The surface that the nanobody covered on the Roadblock/LC7 domain-containing protein of Epibacterium ulvae ran from a helix, through a loop, to the edge of a β-strand. All structures and binding outcomes here were predicted by computer, and none was measured.

Target sequence: MTPQRSRRAIEQELTAIRASAMGCGLVAFGDLKTQSVLAESRDAIWKGAQLERLFTEACQALSLLEHVAGQPDHLVALAPDEARIFVRHRHDIIMLAGADLTEMQALIPKVRDILHIGAT

Starting nanobody (VHH): QVQLVESGGGLVQAGGSLTLSCVASGRTSLIYAMGWFRQAPGKEREFVAAINLRDGNTNYADSVKGRFTISRDDAKNTVYLQMNSLKPEETAVYYCAAVDLYSSGGVLTFTGYWGQGTQVTVSS

Here is the predicted structure of the unmutated complex.
């Protein structure tokens, strides 16, 4: 497949997803195999190094789980003031992070559409 | 919240055997699965073996089936990787991994943990 979509175009779509839910401050797209972020949209309080670390940790957990529990299509992680959702399609991952899990869970269908169409 | 410490790596000749250990500490009661990955220089980290701590089921990479065995000692919060008939191409840093599982607010959640790795070198 010859990708015609630039990082900027993908980040515009991620920004639209983030803006549709006030409780979501981060949307990142990346690759499970390389454990790397390829595109992202984030509120100013998020730092790039923090994003990279969280994405890497999520990829490692997903890699272990696929060998013991099948291949879940999404995972949720909770921290004291933050929820994270990781949605996977094949080797592509979108991470959502923010304060309102319910609002972010409602984004999963849109995120899944991007993974099926735009991630290839 | 969970710390993993590997041990047992070292130098071994081809055809030899080695046992790796991974001790989990901290809030270990929620650990759902543990396993081993390895990374050779210039290669991607690859899966080796995993054990589901809830039901005891194991899974192995095709390249190690029949030669490697993952096992556990729940009293010590320890998982072992017995490696037999080692080959030079199995030289790598071996990493222990764990994932916990818990329900909060009706949502099932996971957290992943990694050790710092232990070097295994197989000489011919």
């Amino acid at each position: 497949m010859t990708p015609q979509r630039s990082r900027r175009a993908i980040e515009q779509e991620l920004t639209a997803i983030r803006a549709s839910a006030m409780g979501c401050g981060l949307v990142a797209f990346g690759d499970l195999k390389t454990q790397s972020v390829l595109a992202e949209s984030r509120d100013a309080i998020w730092k790039g190094a923090q994003l990279e670390r969280l994405f890497t940790e999520a990829c490692q957990a997903l890699s272990l789980l696929e060998h013991v529990a099948g291949q879940p299509d999404h995972l949720v992680a909770l921290a004291p003031d933050e929820a994270r959702i990781f949605v996977r399609h094949r080797h592509d991952i979108i991470m959502l992070a923010g304060a309102d899990l319910t609002e972010m869970q409602a984004l999963i269908p849109k995120v899944r559409d991007i993974l099926h169409i735009g991630a290839t | 919240q969970v710390q993993l410490v590997e041990s047992g790596g070292g130098l071994v000749q081809a055809g030899g055997s080695l046992t790796l250990s991974c001790v989990a500490s901290g809030r270990t009661s929620l650990i759902y699965a543990m396993g081993w990955f390895r990374q050779a220089p210039g290669k991607e980290r690859e899966f080796v073996a995993a054990i589901n701590l809830r039901d005891g089921n194991t899974n192995y990479a095709d390249s190690v089936k029949g030669r490697f065995t993952i096992s556990r000692d729940d009293a010590k919060n320890t998982v072992y990787l017995q490696m037999n008939s080692l080959k030079p191409e199995e030289t790598a840093v071996y990493y222990c991994a764990a994932v916990d599982l818990y329900s909060s607010g009706g949502v099932l959640t996971f957290t992943g943990y990694w050790g710092q790795g232990t070097q295994v070198t197989v000489s011919s």

Residues are numbered sequentially along each chain, not by an antibody scheme. Each mutant was made from and compared with the template, the best design up to that point. The first template was the starting nanobody, which could not be placed reliably on the target.

The first mutant combined A33L in CDR1 with N52R in CDR2, and computed binding went down. Both side chains grew, but neither model had a trustworthy pose, so there were no contacts to explain the loss.

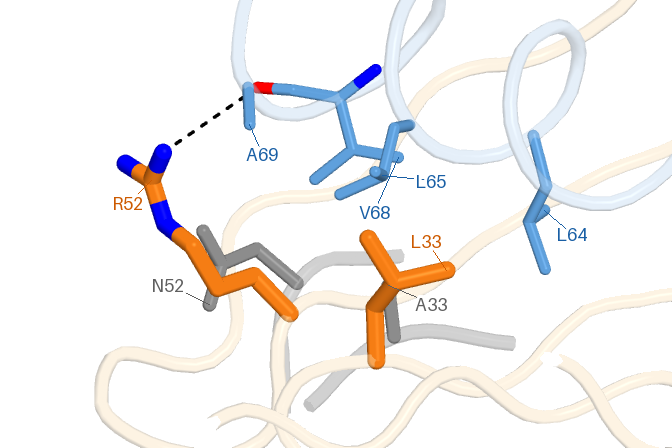
A33L and N52R with target L64, L65, V68 and A69, showing old side chains in gray, new ones in orange and target residues in blue. Dashes in these pictures mark polar contacts in a single prediction; the text goes by what most predictions agree on, which may be fewer bonds.

L108R, in CDR3, left computed binding about level. The arginine found no consistent partner on the target, and the mutation was not kept.

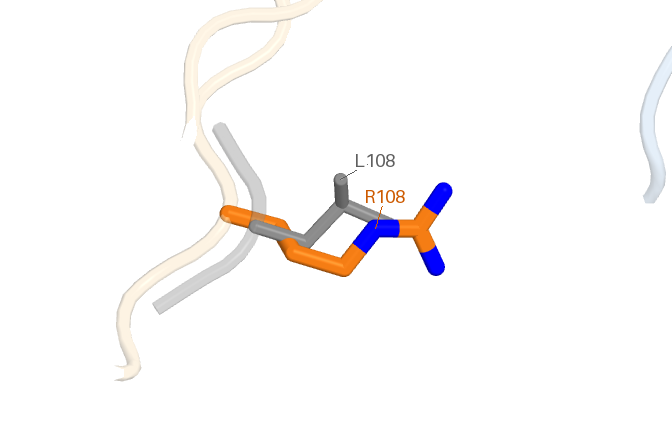
L108R, with the old binder laid onto the new pose and no target residue close enough to draw.

Three CDR3 mutations, A98S, S104P and F110L, together made little difference to computed binding. L110 rested against target A61 and L65, S98 grazed target L64, and P104 made no lasting contact. The starting design remained the template.

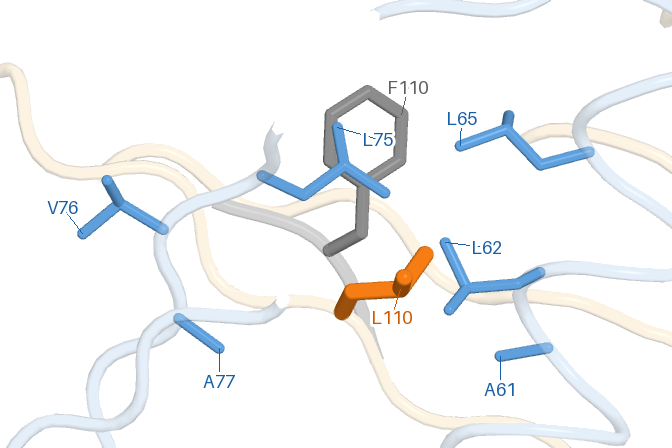
F110L with target A61, L62, L65, L75, V76 and A77.

With A98I and Y102E in CDR3, computed binding fell. One added branched bulk and the other traded a ring for a negative charge, but the pose stayed uncertain and neither could be singled out.

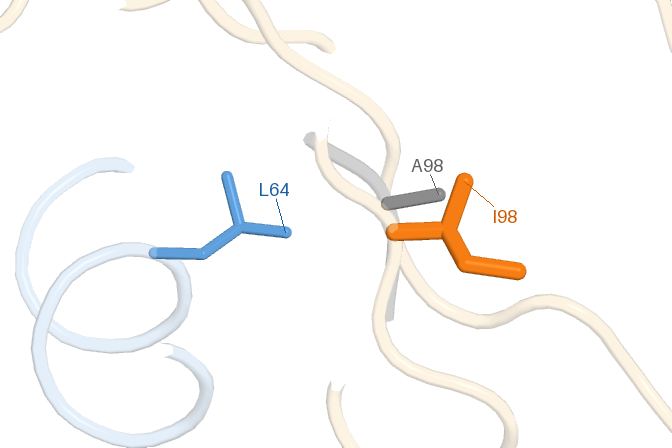
A98I with target L64.

Pairing A50L in CDR2 with Y102W in CDR3 lowered computed binding. The larger hydrophobic side chains did not settle the nanobody on the target, leaving no interface to interpret.

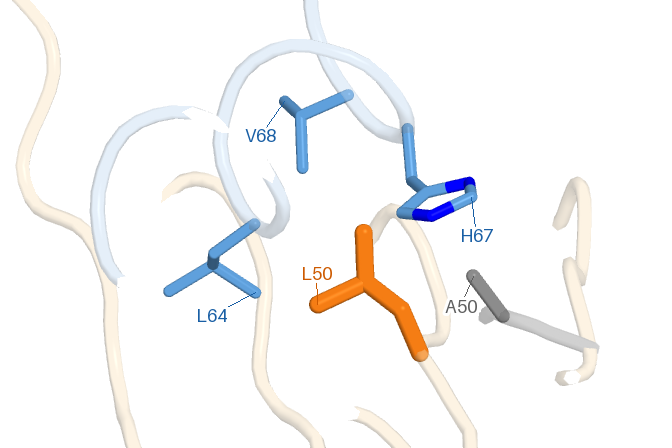
A50L with target L64, H67 and V68.

Y32L, alone in CDR1, sent computed binding down. Leucine lacks tyrosine's ring and hydroxyl, though without a dependable pose I could not tell which mattered.

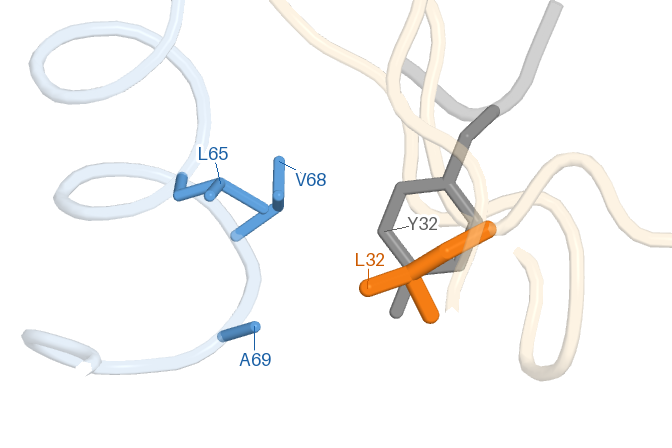
Y32L with target L65, V68 and A69.

Next door, A33P reduced computed binding. Proline removes a backbone NH and restricts the chain, which may have been unwelcome here, but the placement was again too doubtful to say.

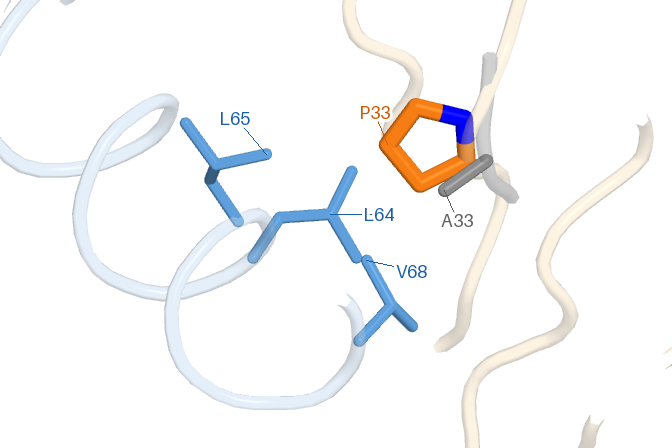
A33P with target L64, L65 and V68.

V107N, L108T and T111N went into CDR3 together, and computed binding went up. A defined pose now showed this loop running along the target's strand. N107 hydrogen-bonded to target H74 and Q105, which valine's side chain cannot do, and lay against V76. T108 touched target P72 and L75 and made a backbone hydrogen bond with V76, while N111 only brushed L78.

Threonine favors an extended backbone, so it plausibly helped the loop pair with the strand, although the credit belonged to the three mutations as a group. This mutant became the template.

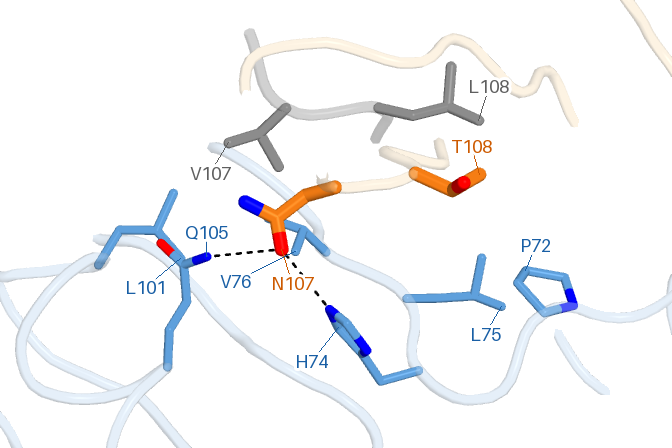
V107N and L108T with target P72, H74, L75, V76, L101 and Q105.

N107Y with T108R brought computed binding down sharply. The defined pose vanished, and with it the evidence for hydrogen bonds to target H74, Q105 and V76. Two large side chains were probably hard to accommodate where compact polar ones had sat.

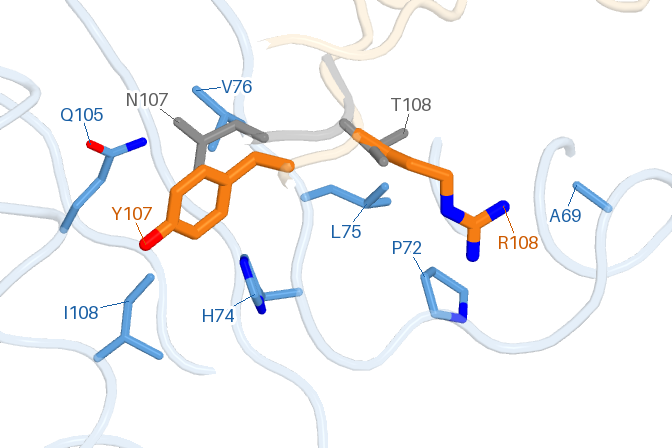
N107Y and T108R with target residues including P72, H74, L75, V76 and Q105.

Computed binding dropped steeply for A33R and M34I in CDR1. In the template, A33 lay against target V68 and M34 just reached L64, whereas the mutant could not be placed reliably. A long, charged arginine seemed a poor match for that nonpolar patch, but the isoleucine may have contributed.

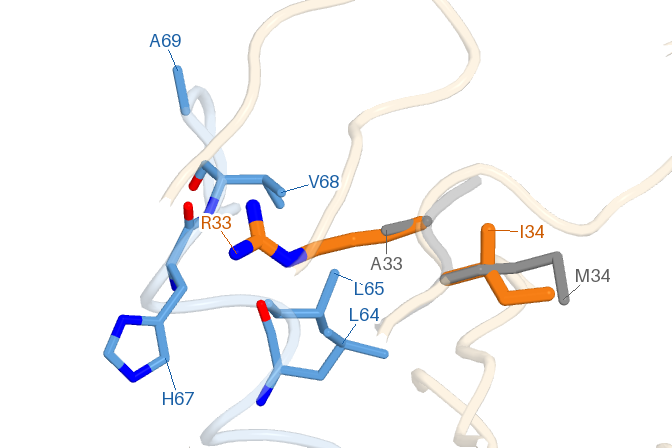
A33R and M34I laid onto the template's pose, with target L64, L65, H67, V68 and A69.

The CDR3 pair T108D and T109R took computed binding down. R109 kept the threonine's contact with target L78 and added a hydrogen bond to its backbone. D108, however, only skimmed target V76 and A77, having lost the packing against P72 and L75 and the backbone bond to V76. Binder N59 also lost its hydrogen bond to target H67. The weakened strand pairing seemed to outweigh the new bond.

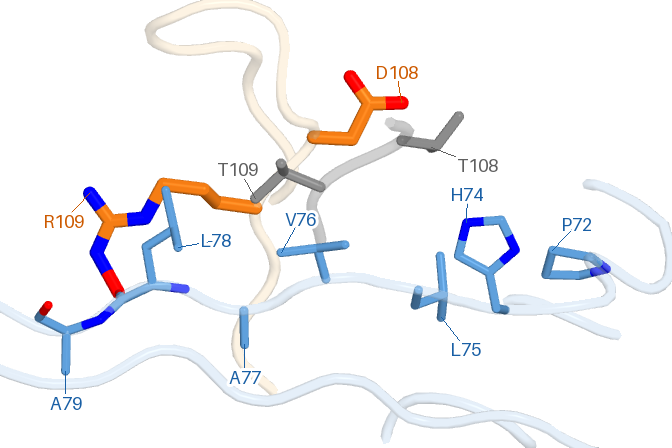
T108D and T109R with target residues including P72, L75, V76, A77 and L78.

When I51P in CDR2 was combined with T108Q and F110E in CDR3, computed binding plunged. No credible pose remained. I51 had hardly reached target V68, but F110 had nestled among target A61, L62, L75, V76, A77 and F86 and, like T108, bonded to the backbone of V76. Putting a carboxylate in that hydrophobic pocket was a likely cost, though the other two mutations could also have hurt.

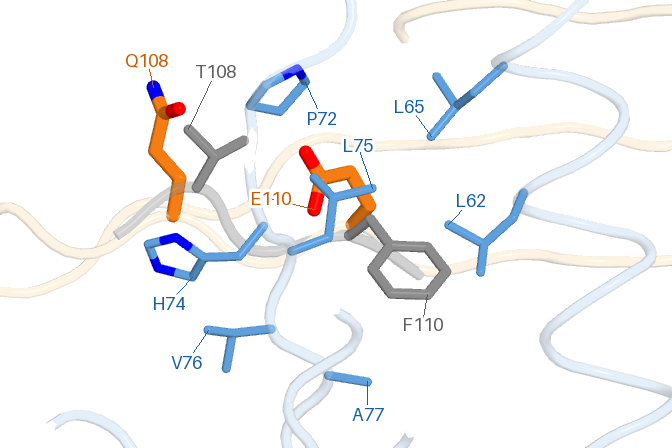
F110E and T108Q laid onto the template's pose, with target residues including L62, L65, L75, V76 and A77.

S104Y and T109V, both in CDR3, raised computed binding. The serine had made no regular contact, whereas the tyrosine reached target L78. Valine kept threonine's branched shape with a methyl in place of the hydroxyl, and touched target V76 as well as L78. Better cover of the strand's nonpolar side chains probably explained the joint gain, and both mutations entered the template.

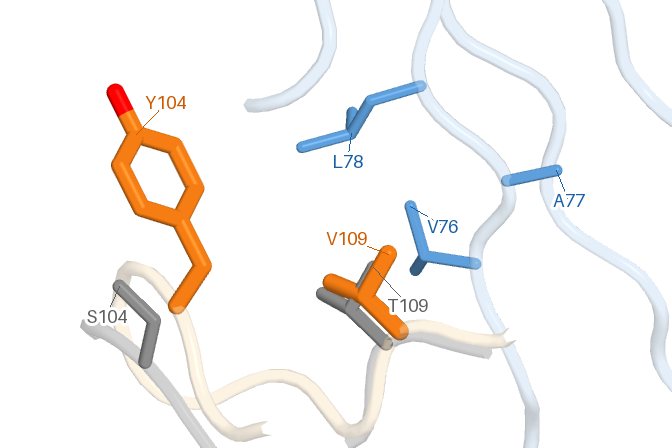
T109V and S104Y with target V76, A77 and L78.

The CDR3 mutant carrying A97T and F110L showed a large fall in computed binding. L110 held the backbone bond to target V76 and still touched A61, L62 and L75, but lost the ring's packing against V76, A77 and F86. T97 pressed more closely on target L64 than the alanine had. Elsewhere, binder Y32 gained target V68 and binder V99 lost target L65.

I suspected an underfilled pocket, though A97T was not tested separately. F110L had appeared in a neutral mutant earlier, but that template had no settled interface to lose.

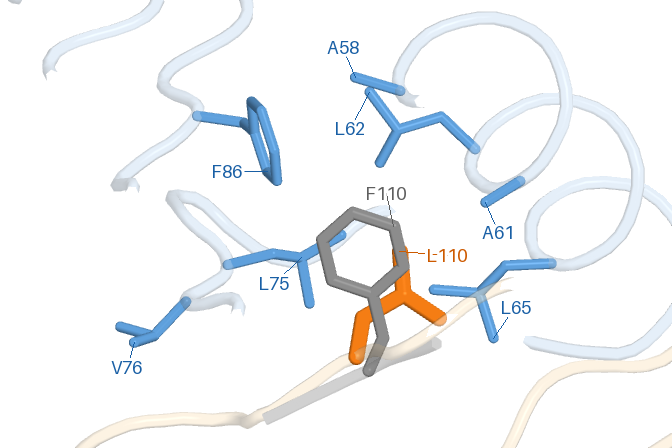
F110L with target residues including A61, L62, L65, L75, V76 and F86.

Y102L with T108A, again in CDR3, cut computed binding heavily. A108 preserved the backbone bond to target V76 but no longer reached L75, and L102 lost the tyrosine's faint touch on target L78. These small contact changes did not fully account for so large a drop, though they suggested that the backbone bond alone was not enough.

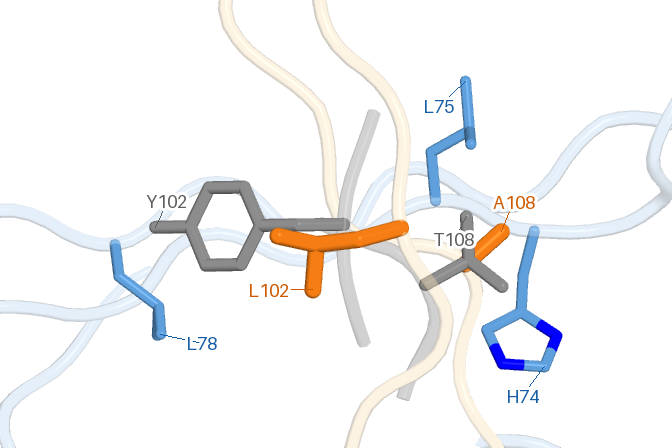
T108A and Y102L with target H74, L75 and L78.

Tested on its own, N107Y made computed binding go down. The tyrosine lay against target V76, L101 and Q105 and still hydrogen-bonded to Q105, but the bond to H74 was gone. The extra packing apparently did not replace a small amide able to engage both polar partners.

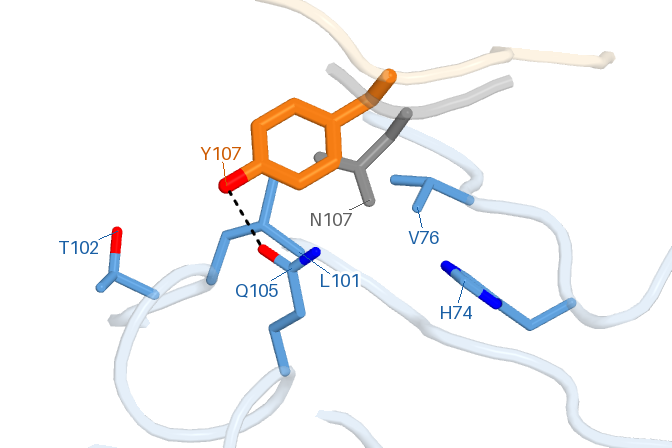
N107Y with target H74, V76, L101, T102 and Q105.

For A33M in CDR1 with N107S and T108Q in CDR3, computed binding went far down. M33 made fuller contact with target L64 and V68 than alanine had, and binder Y104 picked up target L101. But S107 kept only the bond to target Q105, losing H74 and V76, and Q108 gave up both target L75 and the backbone bond to V76. The losses along the strand probably dominated.

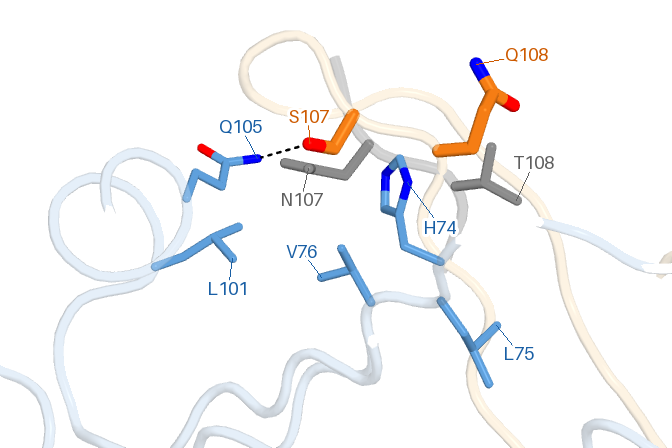
N107S and T108Q with target H74, L75, V76, L101 and Q105.

G112A added one methyl group to CDR3, and computed binding rose sharply. Glycine and alanine alike only grazed target A61, so direct contact did not explain it. The changes lay elsewhere: binder Y32, A33 and F37 gained packing against target V68, L64 and Q60, respectively. Meanwhile Y32 lost its packing against target A69, binder F47 left target H67, and binder N52 lost its bond to the backbone of target V68. Alanine may have stiffened the loop and slightly reseated the nanobody on the helix. The mutation was kept.

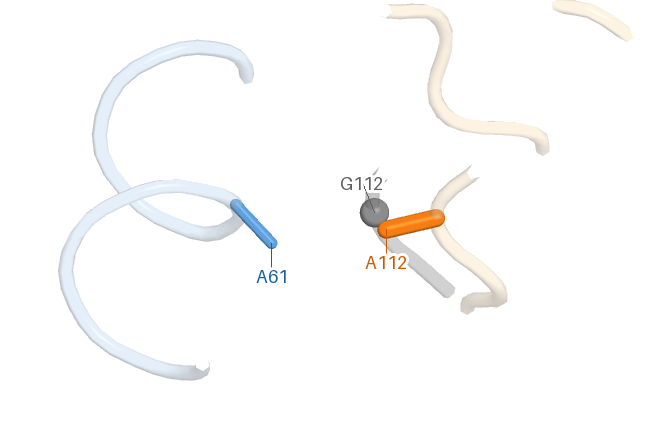
G112A with target A61.

That mutant was the best design of the run, with a confidently predicted interface and computed binding far above the start. It carried S104Y, V107N, L108T, T109V, T111N and G112A, all in CDR3.

Final nanobody: QVQLVESGGGLVQAGGSLTLSCVASGRTSLIYAMGWFRQAPGKEREFVAAINLRDGNTNYADSVKGRFTISRDDAKNTVYLQMNSLKPEETAVYYCAAVDLYSYGGNTVFNAYWGQGTQVTVSS

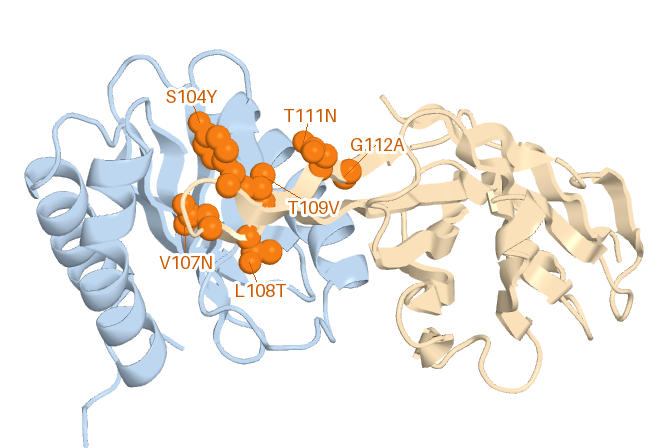
The whole final complex, with the target in pale blue, the binder in pale orange and side chains that differ from the start as orange spheres.

The predictions favored a CDR3 that paired with the target's strand, with binder positions 108 and 110 both bonding to the backbone of target V76. They favored a small amide at 107 to bridge target H74 and Q105, threonine at 108 against target P72 and L75, and phenylalanine at 110 in the pocket lined by target L62, L65, L75, V76, A77 and F86. Tyrosine at 104 and valine at 109 together covered target L78, and alanine was preferred to glycine at 112.

Around the helix, the favored design set binder Y32, A33, V99 and L101 against the nonpolar patch of target A61, L64, L65 and V68, while framework F37, R45 and W114 met target Q60. Once the pose was established, the predictions went against tyrosine at 107 and against mutants that replaced T108, put a smaller or charged residue at 110, or enlarged A33, although most of that evidence came from combined mutations. Extra contacts did not raise computed binding when they came at the expense of the strand pairing or the bridge between target H74 and Q105.